Residue replacements in a minibinder against an ester cyclase

The target was an ester cyclase from Nocardiaceae.

Target sequence: MLSQSLWPIESCGSTGGCGNRIADHDRCCGSRVGNLETPPPEGDSALDLFRSAYADPVIINDTPFTCAQLVDRARATHKAFADLEMEVVDRIDAGDKAAVAFRQSGKHVAALPMPGAVEPSGHVVSGIGMDIFTIVDDRIARIWVVSELLSQLVRG

Starting binder sequence: QKLTEKEEEKLMFKEALRLFNRGMRSGKFSVEKLFDSLVEKFGDSPEKRALIKEIIRGVFLYMQ

Modelled complex:
């Protein structure tokens, strides 16, 4: 549900291959990759930040998304969930591909801005997800993503 | 059998999500067919068409 596709990935810059491009940055700065816990900055600098990490557009599960759409989605997510946390639990870098397994949680405090959105429960929701990234020119150009968080928003 | 507008919106969202996921799993997805299916099930009025478009946009933006 959004979380994996909204995370900018910090990069170390290119040295010839992206398995090599991302390789040791996280080890120098800890184990975090594409942290959604921080809301996007106000104003136009958010778009520049996302364009530094993502192609514009980026292809997510065969659907193109502009970076402006990703900024809007990130802002909506931070309004809908309080105490948003993410933990990368595994990561593989392989050339121009990277794979990330993650766990995330947040307290559901507002409805997403769409018709039919689930009303906020006030409960903490959590789930596991996985991303496969394709890197082109030091930017994420494609994401294949599966996440459990969507099922946690349907109460029944 | 009368639903409030809010209850109907939730049913539209659930159905849109179901059809979206089915199309993604099959590899044969069409936004036009998704839209037409929802219009057929929930009604063909200007108001319903506009609501269905907004729900489909939300599914694409937030549910993947």
């Amino acid at each position: 549900m959004l979380s994996q596709s909204l995370w900018p990935i910090e990069s170390c810059g290119s040295t010839g291959g992206c398995g090599n491009r991302i390789a040791d940055h996280d080890r120098c700065c800890g184990s975090r990759v594409g942290n959604l816990e921080t809301p996007p900055p106000e104003g136009d600098s958010a778009l520049d930040l996302f364009r530094s990490a993502y192609a514009d557009p980026v292809i997510i599960n065969d659907t193109p998304f502009t970076c402006a759409q990703l900024v809007d989605r990130a802002r909506a997510t931070h309004k809908a969930f309080a105490d948003l946390e993410m933990e990368v639990v595994d990561r593989i870098d392989a050339g121009d591909k990277a794979a990330v397994a993650f766990r995330q949680s947040g307290k559901h405090v507002a409805a997403l801005p769409m018709p039919g959105a689930v009303e906020p429960s006030g409960h903490v929701v959590s789930g596991i997800g996985m991303d496969i990234f394709t890197i082109v020119d030091d930017r994420i150009a494609r994401i294949w993503v599966v996440s459990e968080l969507l099922s946690q928003l349907v109460r029944g | 059998q009368k639903l409030t507008e809010k209850e109907e919106e939730k049913l539209m969202f659930k159905e849109a999500l179901r059809l979206f996921n089915r199309g993604m799993r099959s590899g044969k997805f069409s936004v036009e067919k998704l839209f037409d299916s929802l219009v057929e099930k929930f009604g063909d009025s200007p108001e319903k068409r506009a609501l269905i478009k907004e729900i489909i946009r939300g599914v694409f933006l937030y549910m993947q």

All structures, and the binding outcomes judged from them, were computed rather than measured.

The first mutant, E9L with E54D, was predicted to be a worse binder than the starting design, which remained the template, the best design so far. Binder Glu9 had only grazed target Pro115 and Gly116, while binder Glu54 had rested against that proline. The mutant could not be placed reliably on the target, and neither replacement could be blamed individually.

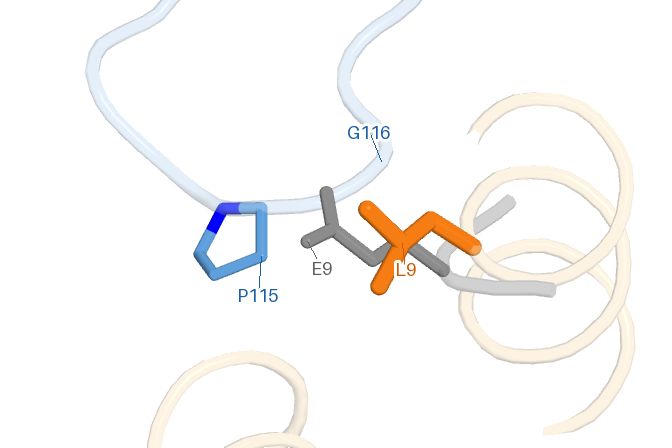
E9L near target Pro115 and Gly116, with the old side chain in gray, the new one in orange and target residues in blue. Only one of the repeated predictions is pictured each time, with dashes for its possible hydrogen bonds; only those that persist from model to model count as bonds in the text.

Modeling suggested that, with E9H and L61A, the binder gained a great deal of affinity. His9 stayed marginal, while Ala61 kept the leucine's contact with target Phe65 and lay against target Arg73 in place of a backbone hydrogen bond. The whole binder shifted: its Phe13 reached target Leu150 and Val154 and its Leu17 reached Ser151, although losses included the salt bridge from its Lys10 to target Glu119. The new seating may explain the gain. This mutant became the template.

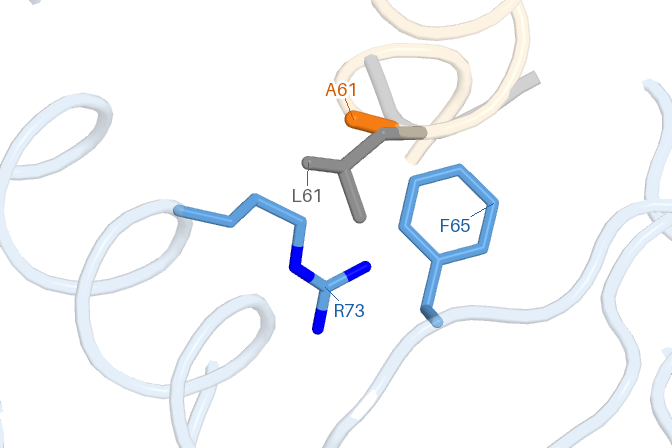
L61A beside target Phe65 and Arg73, with the old binder laid onto the new pose.

Relative to the template, I55T seemed in the model to strongly disfavor complex formation. Ile55, in the binder's third helix, had leaned on target Pro115, and the mutant had no dependable binding position. Threonine, smaller and more polar, was probably a poorer partner for the nonpolar proline ring.

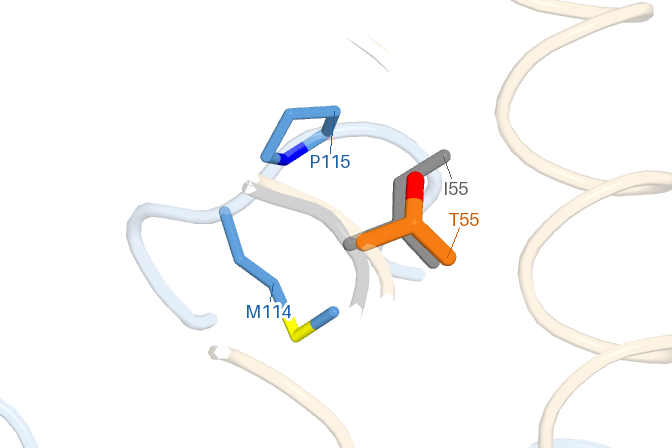
I55T near target Met114 and Pro115, with the mutant laid onto the template's pose.

The mutant combining K14R, R25L, F60I and A61L was predicted to bind better than the template. Arg14 kept the contact with target Val154, position 25 still had no steady partner, and the restored Leu61 met target Phe65 and Arg73 as alanine had. Binder Ile60 retained the phenylalanine's contacts with target Asn61, Thr63 and Phe65 and added the target's own Ile60. Its branched shape may have fitted this patch better, but no replacement was tested alone. All four were carried forward.

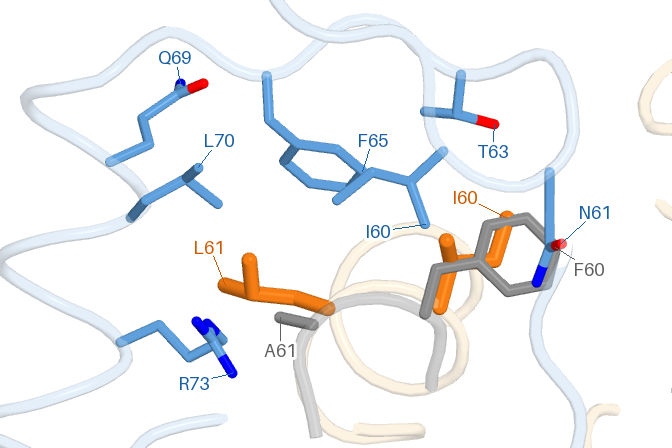
F60I and A61L among target Ile60, Asn61, Thr63, Phe65 and Arg73.

With F13L, L17V, I55T and M63A together, the binder lost affinity in the model. Binder Leu13 exchanged target Leu150 for Val154, which Val17 also reached, and Thr55 merely brushed target Pro115. Binder Ala63 kept the backbone hydrogen bond to target Ser147 and touched Leu150, but gave up methionine's packing along the target strand from Val145 to Ser147. Four smaller side chains plausibly buried less nonpolar surface.

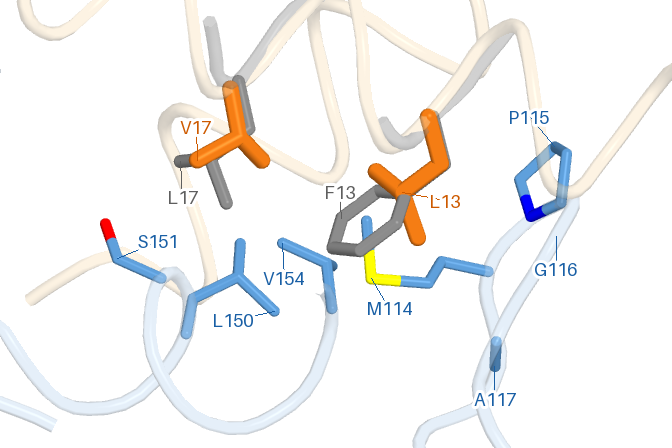
F13L and L17V near target Met114, Gly116, Leu150, Ser151 and Val154.

Compared with the template, L17Y with F20Q was predicted to disfavor the complex. In the binder's first helix, Tyr17 formed a hydrogen bond to the backbone of target Ser147 but lost leucine's contact with target Leu150. Gln20 hydrogen-bonded to target Asn61, where phenylalanine had packed, while the bond from binder Asn21 to target Ser151 disappeared. The new polar contacts apparently did not repay the losses.

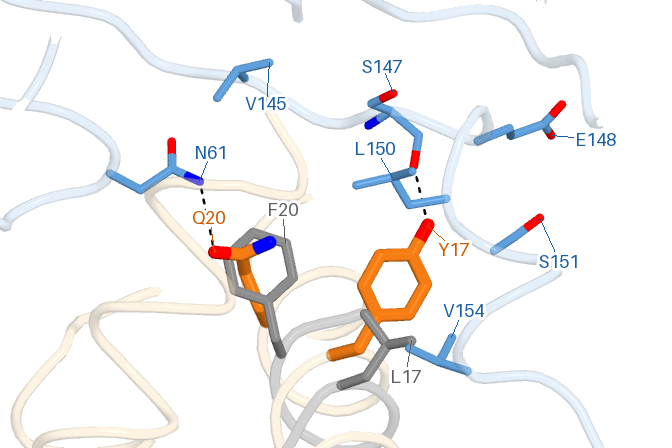
L17Y and F20Q with target Asn61, Ser147, Leu150 and Ser151.

The Q64K mutant was computed to be about as good a binder as the template, which was kept. The binder's terminal Gln64 had hydrogen-bonded to target Asp131 and touched Val145. Lysine made a salt bridge with that aspartate, a backbone hydrogen bond to target Arg73, and contacts with target Met86 and Phe102. The cost of taking a charge out of water may have offset these interactions.

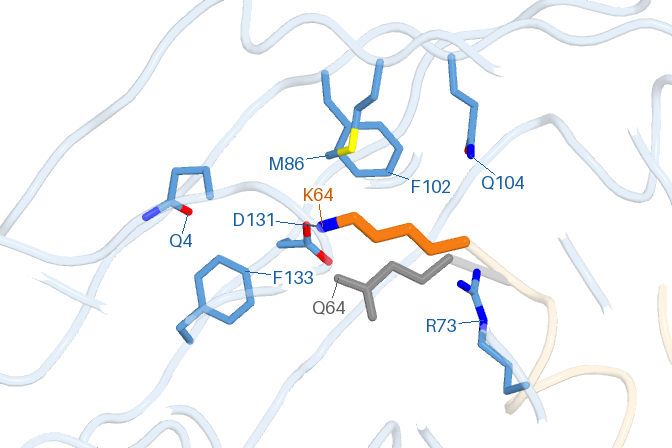
Q64K among target Arg73, Met86, Phe102 and Asp131.

Modeling indicated that L17F cost the binder much of its affinity. Leu17 had sat against Leu150 and Ser151 on a target helix, and no convincing complex emerged with phenylalanine. Since both residues are hydrophobic, the bulk and rigidity of the ring were the likelier obstacles.

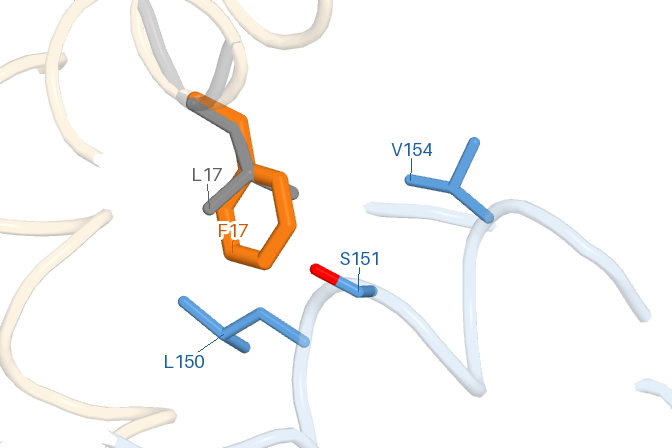
L17F near target Leu150, Ser151 and Val154, with the mutant laid onto the template's pose.

Against the same template, L17I appeared to disfavor the modelled complex. Ile17 held target Leu150 but not Ser151, and binder Ile60 lost target Asn61, although some contacts formed elsewhere. Isoleucine matches leucine in size but branches nearer the backbone, which suggested that shape mattered here as well as bulk.

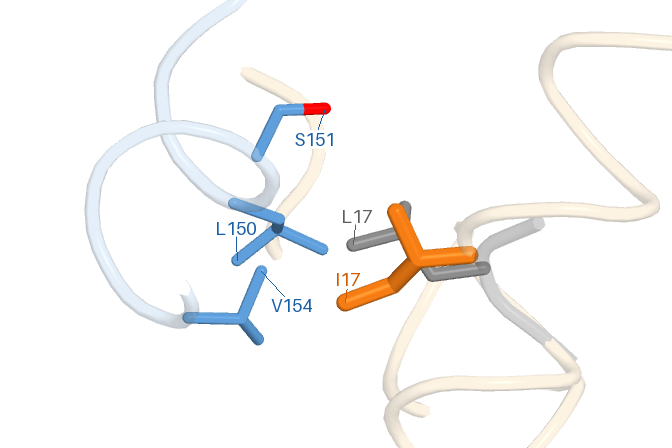
L17I beside target Leu150, Ser151 and Val154.

The mutant bearing R14K, E32R, L51M and K53L was predicted to be a far worse binder than the template. Binder Arg14 had touched target Val154 and binder Leu51 had touched Pro115, whereas the binder's Glu32 and Lys53 had no lasting contacts. With no trustworthy arrangement of the complex, the loss could not be traced to any one replacement.

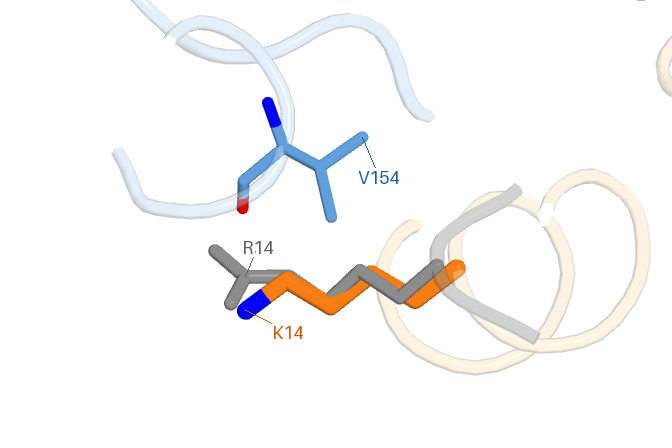
R14K beside target Val154.

Upon K53Y, the binder roughly retained its computed affinity. Neither lysine nor tyrosine at this third-helix position engaged the target steadily, which probably explained the tolerance. The template kept its lysine.

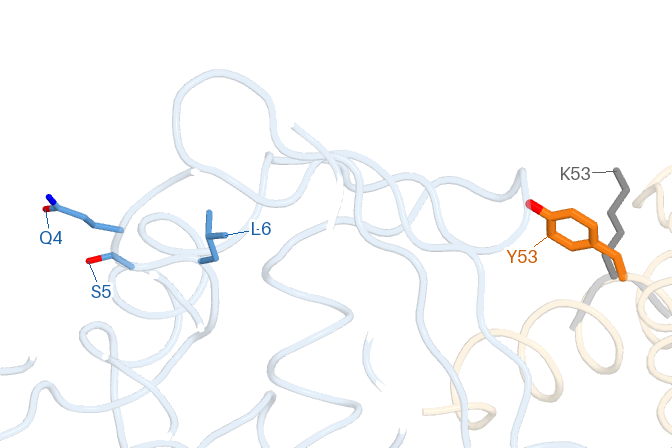
K53Y with target Gln4, Ser5 and Leu6.

Relative to the template, Q64E seemed to leave predicted complex formation essentially unaffected, and it was not adopted. Glutamate formed a salt bridge with target Arg32 and lay against Arg73, but put a negative charge near target Asp131, the glutamine's hydrogen-bond partner. Attraction and repulsion may have cancelled.

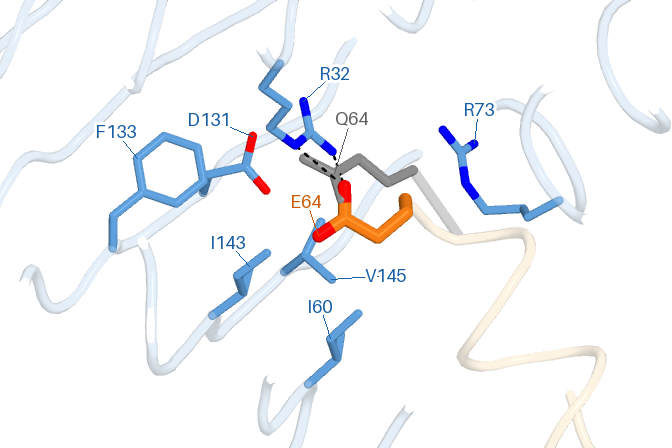
Q64E among target Arg32, Arg73 and Asp131.

The L61F mutant was expected from its model to bind less well than the template. Phe61 kept leucine's contacts with target Phe65 and Arg73, and added target Gln69 and a backbone hydrogen bond to Arg73. However, binder Phe29 and Ile60 both lost target Asn61, so accommodating the ring may have disturbed the neighboring packing.

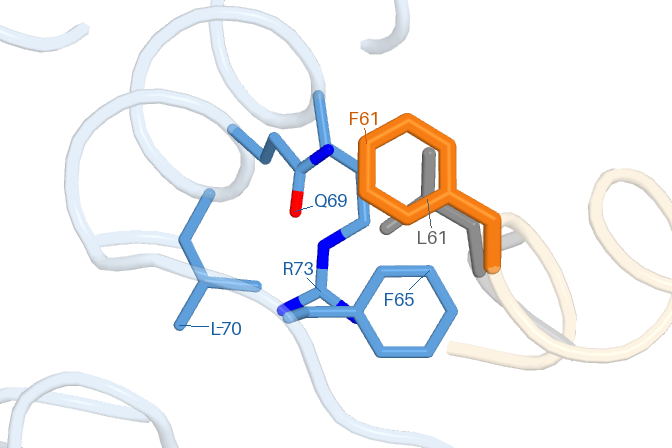
L61F beside target Phe65, Gln69, Leu70 and Arg73.

Modeling suggested that, with R14K, L17V, Y62F and M63A, the binder's affinity fell sharply. Lys14 still met target Val154, while Val17 traded target Ser151 for that valine. Phe62 kept most of tyrosine's partners and gained target Met1, but lost target Leu150, as did binder Phe13. Ala63 again kept its backbone bond without methionine's strand packing, and binder Phe29 left target Asn61 and Trp144. These losses may have acted together.

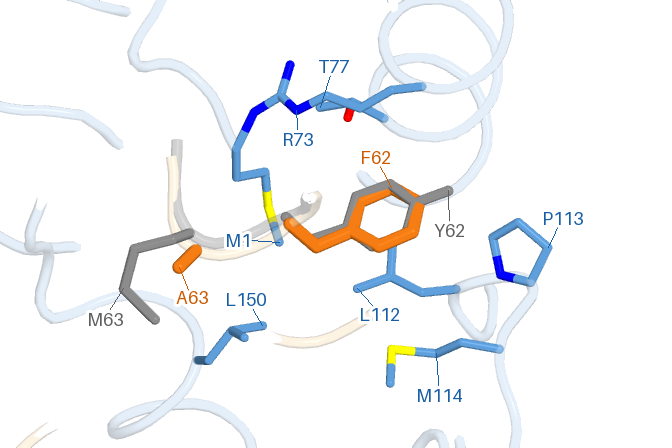
Y62F and M63A with target Met1, Arg73, Leu112, Pro113 and Leu150.

Compared with the template, F20H was predicted to favor complex formation, and it was carried forward. His20 hydrogen-bonded to target Asn61, against which phenylalanine had only rested. Binder Met24 also gained that asparagine, though binder Phe29 lost target Trp144 and binder Ile60 lost Thr63. A polar ring plausibly suited the asparagine better. Glutamine had also bonded there, but the accompanying L17Y could have masked any benefit.

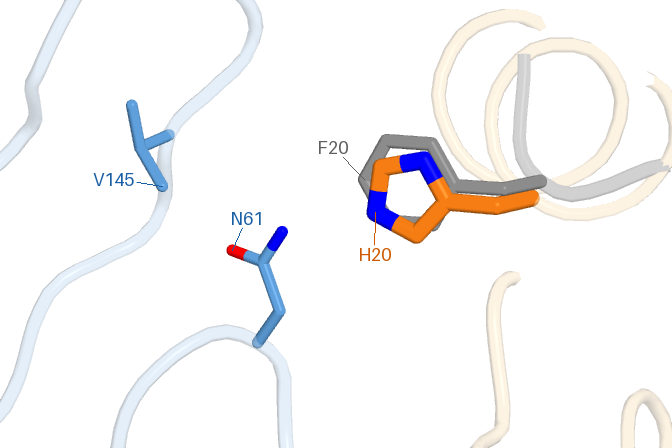
F20H near target Asn61 and Val145.

The mutant with K10R and M63I was computed to be a worse binder than this new template. Arg10 touched target Gly116 as lysine had. Ile63 preserved the backbone bond to target Ser147 and reached Leu150, but no longer lay along target Val145, Val146 and Ser147. Losing methionine's long, flexible chain was the likelier cause, although the two replacements were not separated.

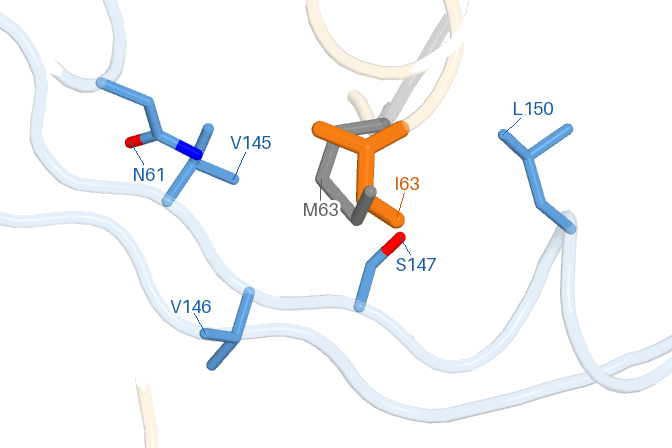
M63I beside target Val145, Val146, Ser147 and Leu150.

The best design overall carried E9H, K14R, F20H, R25L and F60I. It was predicted to bind far better than the starting design, with a confidently modelled interface.

Final binder sequence: QKLTEKEEHKLMFREALRLHNRGMLSGKFSVEKLFDSLVEKFGDSPEKRALIKEIIRGVILYMQ

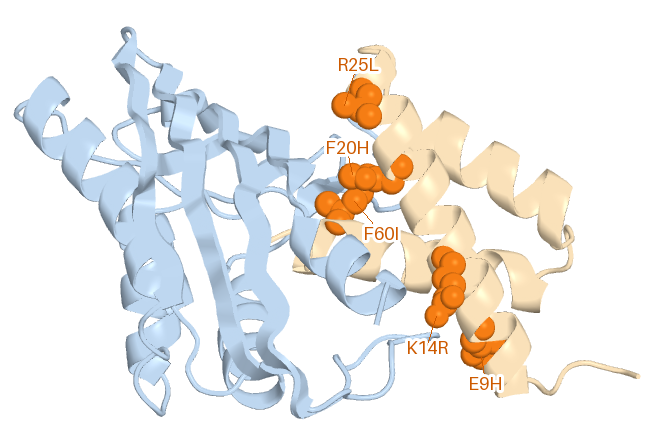
The final complex, with the target in pale blue, the binder in pale orange and side chains that differ from the start as orange spheres.

Taken together, the predictions favored closely fitted nonpolar side chains with a few well-placed hydrogen bonds. On the binder's first helix, this meant Phe13 against target Met114, Gly116 and Leu150, leucine at position 17 against target Leu150, and a hydrogen-bonding histidine at 20 facing target Asn61. On the third helix, it meant nonpolar Ile55 on target Pro115, aliphatic residues at 60 and 61 around target Phe65, and Tyr62 spanning target Arg73, Pro113 and Leu150. Just beyond, binder Met63 covered the target strand from Val145 to Ser147. Support for binder positions 13, 60, 62 and 63 came only from combined replacements.

Binder position 53 tolerated tyrosine and position 64 either charge, without predicted gain. The predictions argued against aromatic residues or isoleucine at 17, threonine at 55, phenylalanine at 61 and, less directly, shorter side chains at 63, even where these brought new contacts.